# Designing a minibinder for a BadM/Rrf2 family regulator

The target is a BadM/Rrf2 family transcriptional regulator from Methylophilus, or possibly one domain of it.

Target sequence: MQLTRFSDLGLRLLMYLAVNEREAPPVTVAEVAQQFNIARNHLVKVSATLTKYGYIQSIRGRTGGIVLARAPDQIRIGDVVRLLEGSEQLIDCDALHCVLNPACGLKAALHHSLMVFYETLNTYTLTDVLKGKSTGSIQQIQRNYIRLAG

Starting binder sequence: GKKLARKIEKVLDEGHDLFMAVVDRYEDDEDMDENFDFFDLFAWLNGDIKELLEEYGGKLSEEELIRRVEEFFEKFKRDLDELVEEIERRRQ

Backbone model:
């Protein structure tokens, strides 16, 4: 089982912003898309969703930019993943009322397991997942970006 | 109040849906990816509402705040339509 690309990009974007030490130039969606080697449109969708739910915010001005809207220790990983994976059910219930009563038990078991998964992820904050080598690696990428842009 | 909060939620939900639909429509368009920054349109809607509440949340009536949120949403929709029209014009 894999998280969607959407969730993966959202977590990576939050990690990128959380470890950023520079104030200028601000981090942009374009910078992050370039550093992740992805199409801007994929990151734009993730960024808009995280903005809507108050995880990131834009900096006004011509050059723009994005920053975290919450402190990293206030960002729960399970809440982010649940948001970015959406509210989709694990199985399609439309077939169930016509064919399979045992699927009510299966649907309940899968739902419970999914809730435990998100609850377990919620024992971690963004700060917790950034401990170790991840912070240094991301900061080096950011410094390289500024060096090459200048 | 609760009426303002519901209005803001509705505007941001509808704005997000419209924005995502446009981005999805042009997902593979290389010209769009290079030449257009769709994020700014939705980010400005969100930012304008946030600034309104921070500057005027205790100073203006709930009805006036709702009216300004609606104005921001109408501007966002016009700007999004204009962007779509520009993309389609360039593809001619």
């Amino acid at each position: 089982m894999q998280l969607t690309r959407f969730s993966d990009l959202g977590l990576r974007l939050l990690m990128y912003l959380a470890v950023n030490e520079r104030e200028a130039p601000p981090v942009t969606v374009a910078e992050v898309a370039q550093q992740f080697n992805i199409a801007r449109n994929h990151l734009v969708k993730v960024s808009a969703t995280l903005t809507k739910y108050g995880y990131i915010q834009s900096i006004r001005g011509r050059t723009g930019g994005i920053v975290l809207a919450r402190a990293p220790d206030q960002i729960r990983i399970g809440d982010v993943v649940r948001l970015l994976e959406g509210s989709e059910q694990l199985i399609d219930c439309d077939a169930l009322h016509c064919v399979l009563n045992p699927a009510c038990g299966l649907k309940a078991a899968l739902h419970h397991s999914l809730m435990v998964f998100y609850e377990t992820l919620n024992t971690y904050t963004l700060t917790d997942v950034l401990k170790g080598k991840s912070t240094g690696s991301i900061q080096q990428i950011q410094r390289n970006y500024i060096r090459l842009a200048g | 109040g609760k009426k303002l909060a519901r209005k803001i939620e509705k505007v941001l939900d509808e704005g997000h849906d419209l924005f995502m639909a446009v981005v999805d429509r042009y997902e593979d368009d290389e010209d769009m990816d290079e030449n257009f920054d769709f994020f700014d349109l939705f980010a400005w809607l969100n930012g304008d509402i946030k600034e309104l509440l921070e500057e005027y949340g205790g100073k203006l009536s709930e009805e006036e705040l709702i009216r300004r949120v609606e104005e921001f949403f109408e501007k966002f929709k016009r700007d999004l339509d204009e962007l779509v029209e520009e993309i389609e014009r360039r593809r001619q």

Every structure and outcome here is a computed prediction, and none has been measured.

## The binder surface facing target N41, V44 and K45

What does F39Y, in the binder's second helix, do to the starting design? Predicted affinity stays about the same. The phenylalanine only grazes target V44, while the tyrosine rests against it, but the closer fit brings no evident benefit. The starting design remains the running best.

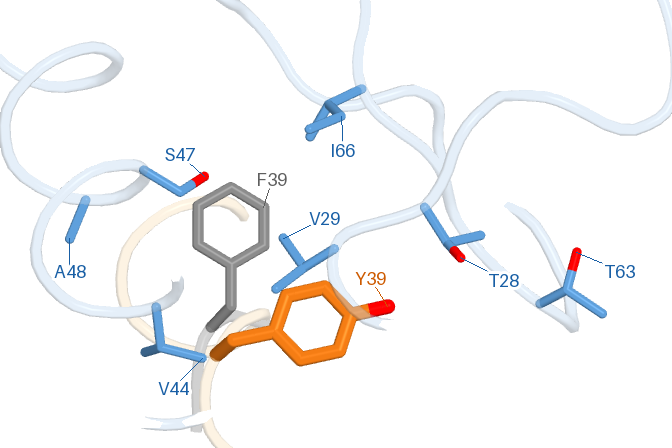
F39Y is shown near target V44, S47 and A48, with the old side chain gray, the new one orange and target residues blue. In every panel, a dashed line is a polar contact in that particular model; the text counts only contacts that most of the models share.

How does M32F fare in the loop between the binder's first two helices? It too is predicted to be neutral and is not kept. The ring leans on target N41, which the methionine hardly reaches. A small polar side chain may simply offer it little nonpolar surface to bury.

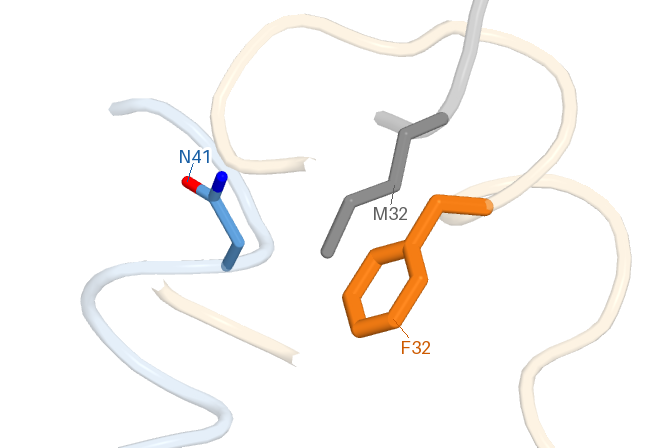
M32F is shown beside target N41.

What happens when D13E, V23P and D24L in helix 1 are combined with D33F in helix 2? The result is a large predicted loss, and the changes are dropped. In the running best, binder D13 and D24 form salt bridges with target K52 and K45, V23 lies against target N41 and K45, and D33 hydrogen-bonds to the backbone of target R40. The variant cannot be placed reliably on the target. Proline tends to break helices, and neither leucine nor phenylalanine can stand in for a carboxylate, so there are several possible causes.

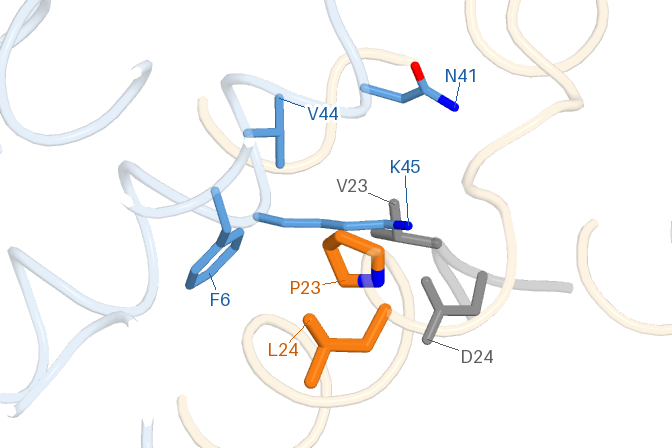
V23P and D24L are shown with target F6, N41, V44 and K45.

## The target surface from A48 to R60

What follows from H16F in helix 1 together with F39Y, W44D and G47R in helix 2? This step is expected to enhance affinity, and all four changes enter the running best.

Binder F16 gives up the histidine's hydrogen bond to target T49 but still covers A48, T49 and K52. Y39 now nestles against target S47, A48 and I66 and hydrogen-bonds to T51. R47 hydrogen-bonds to target S58 and lies along R60, despite their shared positive charge, where glycine offered almost nothing. Position 44 remains marginal, while binder D40 picks up contacts with target T63 and G64. No single change can take the credit, although F39Y was not enough by itself.

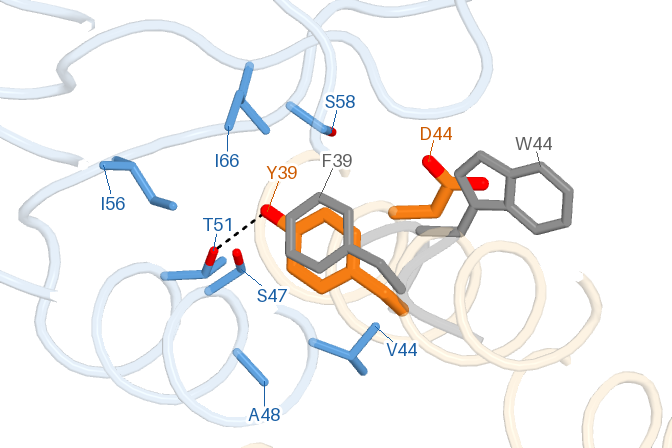
F39Y and W44D are shown with target V44, S47, A48, T51, S58 and I66.

Now consider R47Y in helix 2: what is its effect? It gives a predicted loss, so arginine stays. Tyrosine still lies against target R60 and removes the clash of charges, but the hydrogen bond to target S58 disappears, as does the salt bridge from binder E51 to R60. Those polar contacts appear to be worth more than relief from the repulsion.

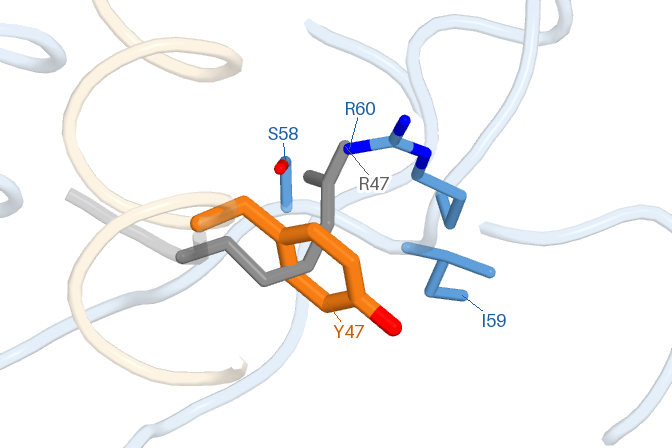
R47Y is shown with target S58, I59 and R60.

What about D13R, F16R and M20W in helix 1, with N35F in helix 2? Together they are expected to reduce affinity sharply and are discarded. No dependable binding arrangement emerges, so only the old contacts offer clues. Binder D13 pairs with target K52 and F16 rests against it, so arginines here could both repel that lysine. Tryptophan may be too bulky where M20 meets target K45. N35 has little contact to lose, and the part played by its replacement is unknown.

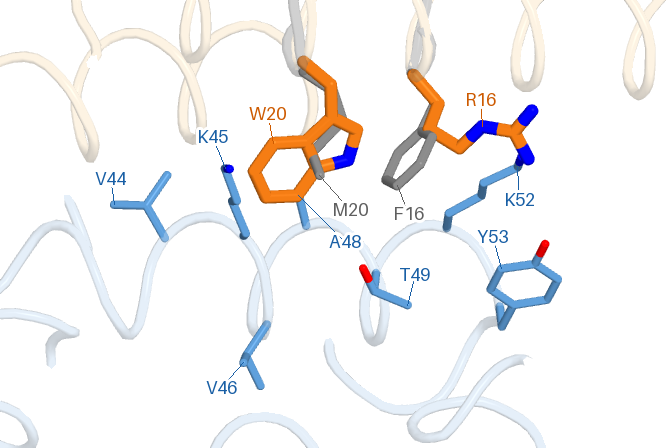
F16R and M20W are shown in an overlay with target K45, A48, T49 and K52.

## Along the binder's second helix

How does the design respond to D24N in helix 1 plus Y39R, D44S and R47Q in helix 2? There is a predicted loss, and none is retained. At binder position 24, the salt bridge to target K45 becomes a hydrogen bond. Neither R39 nor S44 holds a lasting contact, and Q47 only skims target Q57, S58 and G61.

The binder settles differently, gaining contacts through F38 and E27 but losing those of D40 and the bridge from D48 to target R60. Several interactions weaken at once, so the blame cannot be divided.

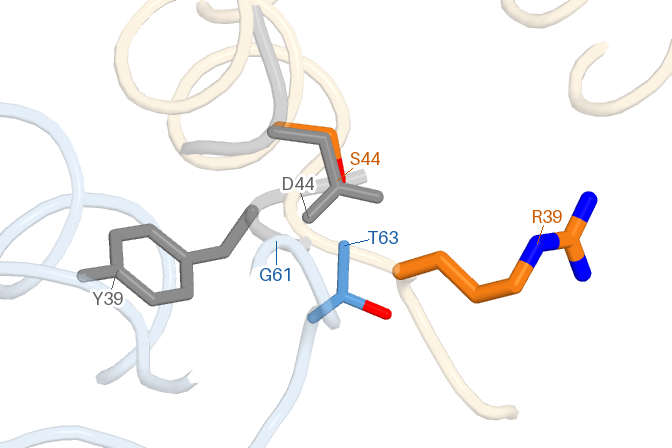
Y39R and D44S are shown in an overlay with target G61 and T63.

What does Y39K do alone, in the same helix? It is expected to reduce affinity, and tyrosine is kept. Lysine maintains neither the packing against target S47, A48 and I66 nor the hydrogen bond to T51. The binder again shifts, bringing F38 onto target N41 and V44 and pulling D40 away. This partly nonpolar patch seems to suit a broad ring better than a flexible, charged chain.

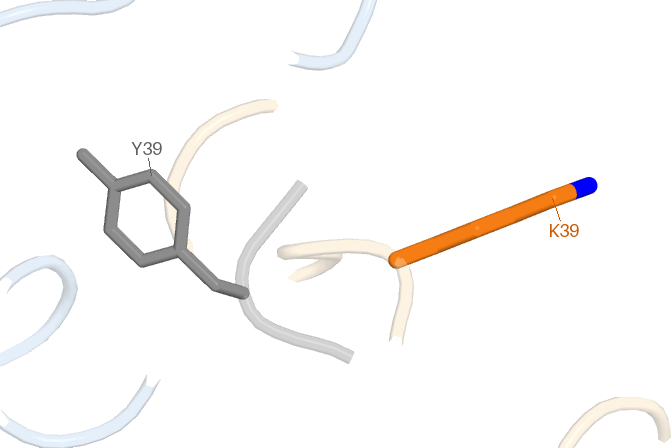
Y39K is shown in an overlay, with no target residue near enough to be drawn.

What is the effect of N35L, near the beginning of helix 2? It brings a predicted gain and joins the running best. Asparagine only brushes target N41 and V44, whereas leucine sits against both and against R40. It probably helps by covering the valine and the carbon-rich parts of its neighbors, and leucine also favors helices.

The adjoining binder loop rearranges its contacts, with E30 forming a backbone hydrogen bond to target N41 and D31 engaging R40. Binder E27 loses its hydrogen bond to N41, and D40 lets go of target T63 and G64, so those contacts look dispensable.

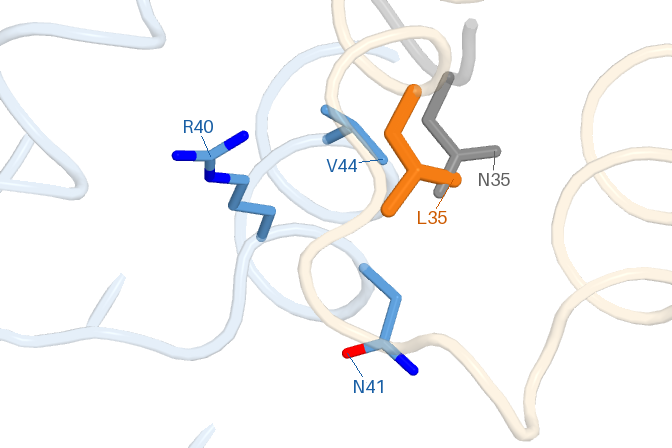
N35L is shown with target R40, N41 and V44.

How does D44H, farther along helix 2, compare? Predicted affinity is essentially unchanged, and aspartate stays. Both side chains make only glancing contact with target S58, which suggests that this binder position is peripheral.

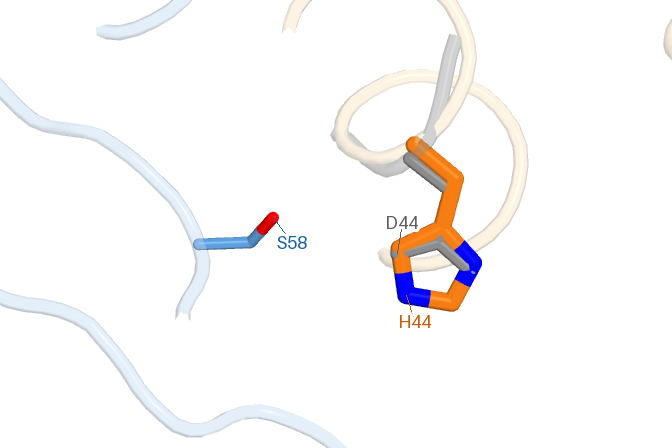
D44H is shown beside target S58.

## The binder's aromatic positions and their neighbors

What comes of F19K and V23Y in helix 1, with D40N and R47N in helix 2? The predicted loss is large, and the set is rejected. The variant has no trustworthy position on the target. Binder F19 normally covers target V44 and A48, a nonpolar surface ill suited to lysine, and tyrosine may crowd the space where V23 meets target N41, V44 and K45. Asparagine may also be too short to reach target S58 as R47 does. D40 has no stable contact to give up.

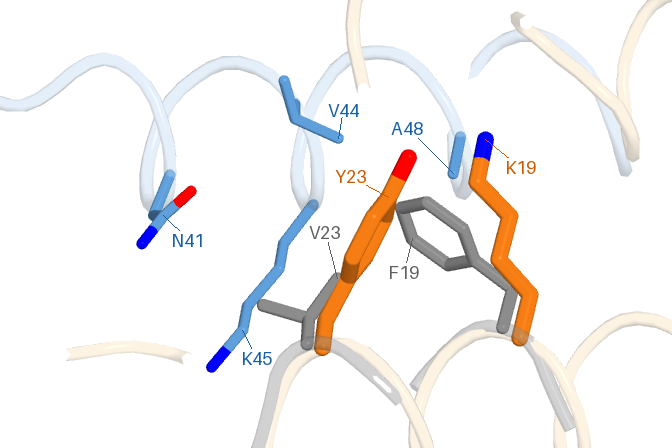
V23Y and F19K are shown with target N41, V44, K45 and A48.

Take D13R and F16W in helix 1, R47K in helix 2 and E82R in helix 3: what results? They are expected to reduce affinity greatly, and the running best stands. Binder R13 loses the salt bridge to target K52. W16 covers the same residues as F16, K47 still reaches target S58 and R60, and position 82 stays out of contact. Binder V23 and E30 also slip off target N41, and D31 loses a hydrogen bond to R40.

Reversing the charge at position 13 is a plausible cause, as is adding positive charge against a basic surface, but neither is tested alone.

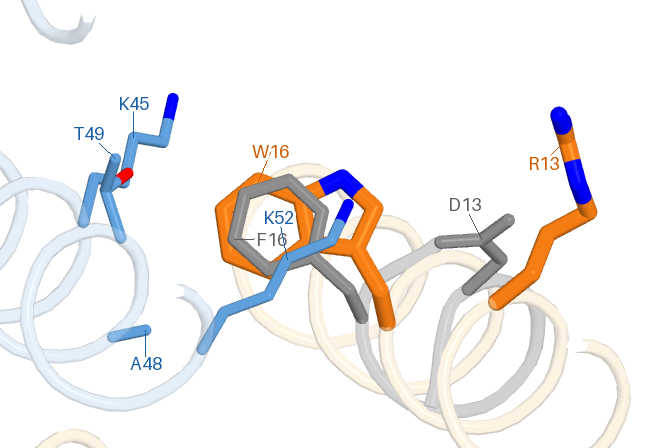
F16W and D13R are shown with target K45, A48, T49 and K52.

Where do F19W in helix 1, D31F in the loop, and Y39T and A43T in helix 2 lead? They produce a large predicted loss and are not adopted. Binder W19 keeps target V44 but loses A48, and F31 abandons the aspartate's hydrogen bonds with target R40. T39 appears too small to replace the tyrosine, which by now also reaches target V29 and V44.

The binder moves, and E30 loses its hold on target A39 and R40. New contacts from T43 to target S58, and from E27 to target N41 and K45, evidently do not compensate.

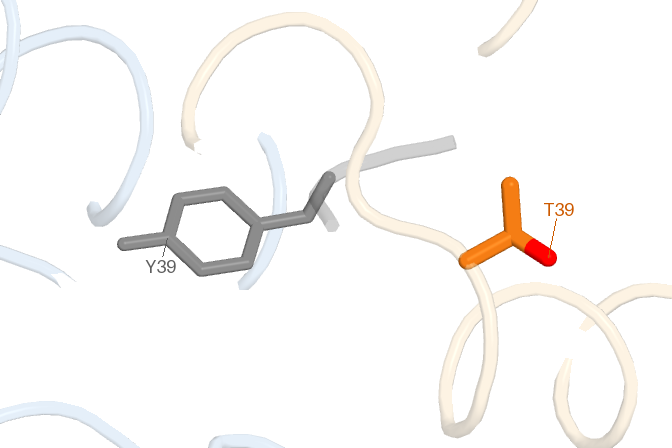
Y39T is shown in an overlay, with no target residue within drawing range.

## Binder position 35 and the adjoining loop

What do L35Y, Y39F, D44R and K50Y, all in helix 2, amount to? Neither a gain nor a loss is predicted, so the running best is unaltered. Binder Y35 and F39 cover the same target residues as their predecessors, and R44 remains at the fringe. The hydrogen bonds from position 39 to target T51 and from position 50 to target Q57 vanish, along with some packing by binder V23, E30 and F36. Unless effects cancel, the ring at 39 matters more than its hydroxyl.

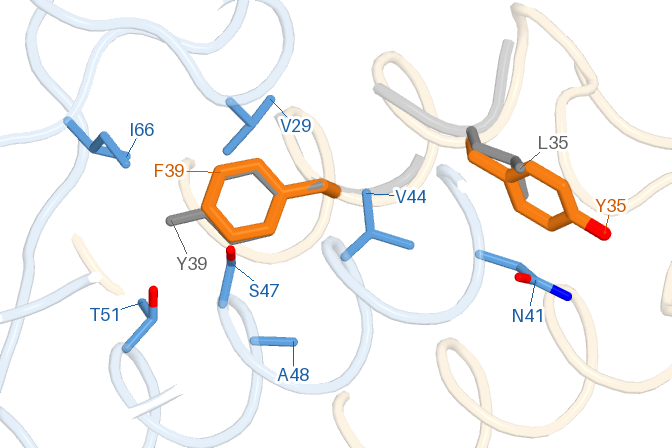
Y39F and L35Y are shown with target V29, N41, V44, S47, A48, T51 and I66.

And E34D and L35Y in helix 2, with R67K and V69I in helix 3? Expected affinity holds level, and the changes are set aside. Binder positions 34, 67 and 69 have no persistent contact before or after. Tyrosine again takes over leucine's packing on target R40, N41 and V44, although binder E30 loses some contact with N41. Position 35 seems to accept either side chain.

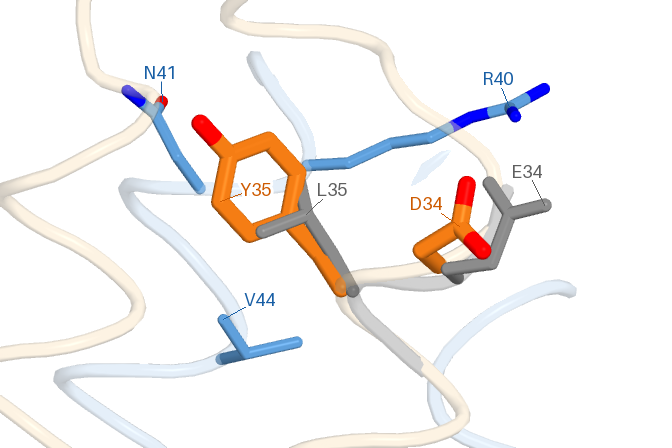
L35Y and E34D are shown with target R40, N41 and V44.

What does E27Q do in the binder's loop? It makes no appreciable difference to predicted affinity and is not carried forward. Glutamate and glutamine both sit at the edge of target N41, so the charge apparently contributes little here.

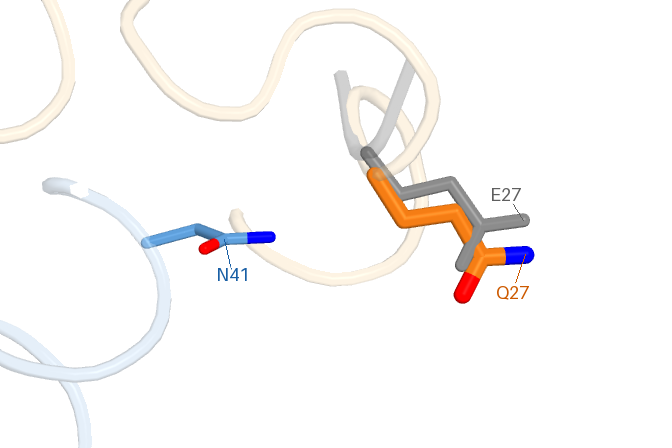
E27Q is shown beside target N41.

## The interface as a whole

The best design overall carries H16F, N35L, F39Y, W44D and G47R. It shows a large predicted gain over the start, and its interface is modelled with confidence.

Final binder sequence: GKKLARKIEKVLDEGFDLFMAVVDRYEDDEDMDELFDFYDLFADLNRDIKELLEEYGGKLSEEELIRRVEEFFEKFKRDLDELVEEIERRRQ

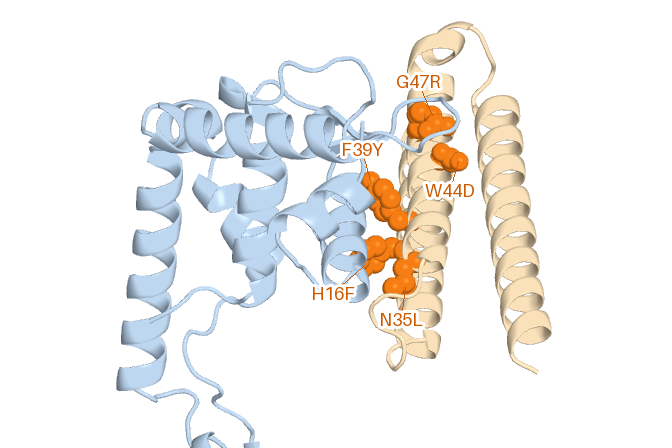
The final complex is shown with the target pale blue, the binder pale orange and the side chains that differ from the start as orange spheres.

The predictions favor nonpolar cover for the target helix bearing V44 and A48, supplied by binder F16, F19, V23, L35, F36, Y39 and F42. Single changes point to an aromatic ring at 39, leucine over asparagine at 35, and arginine over tyrosine at 47, where it reaches target S58. Combined changes suggest that phenylalanine also serves at 39 and tyrosine at 35.

Around this core, the favored design meets the target's positive charges with acids: binder D13 faces K52, D24 faces K45, D31 and D33 face R40, and D48 and E51 face R60. Their individual worth is not established. Binder positions 27, 32 and 44 respond little to the single changes tried.

The predictions argue against lysine at 39 and, less directly, against arginine or threonine there. On the evidence of combined changes only, they also discourage positive charge at 13, 16 and 19, proline in helix 1, and replacing the acids at 24, 31 and 33 with hydrophobic residues.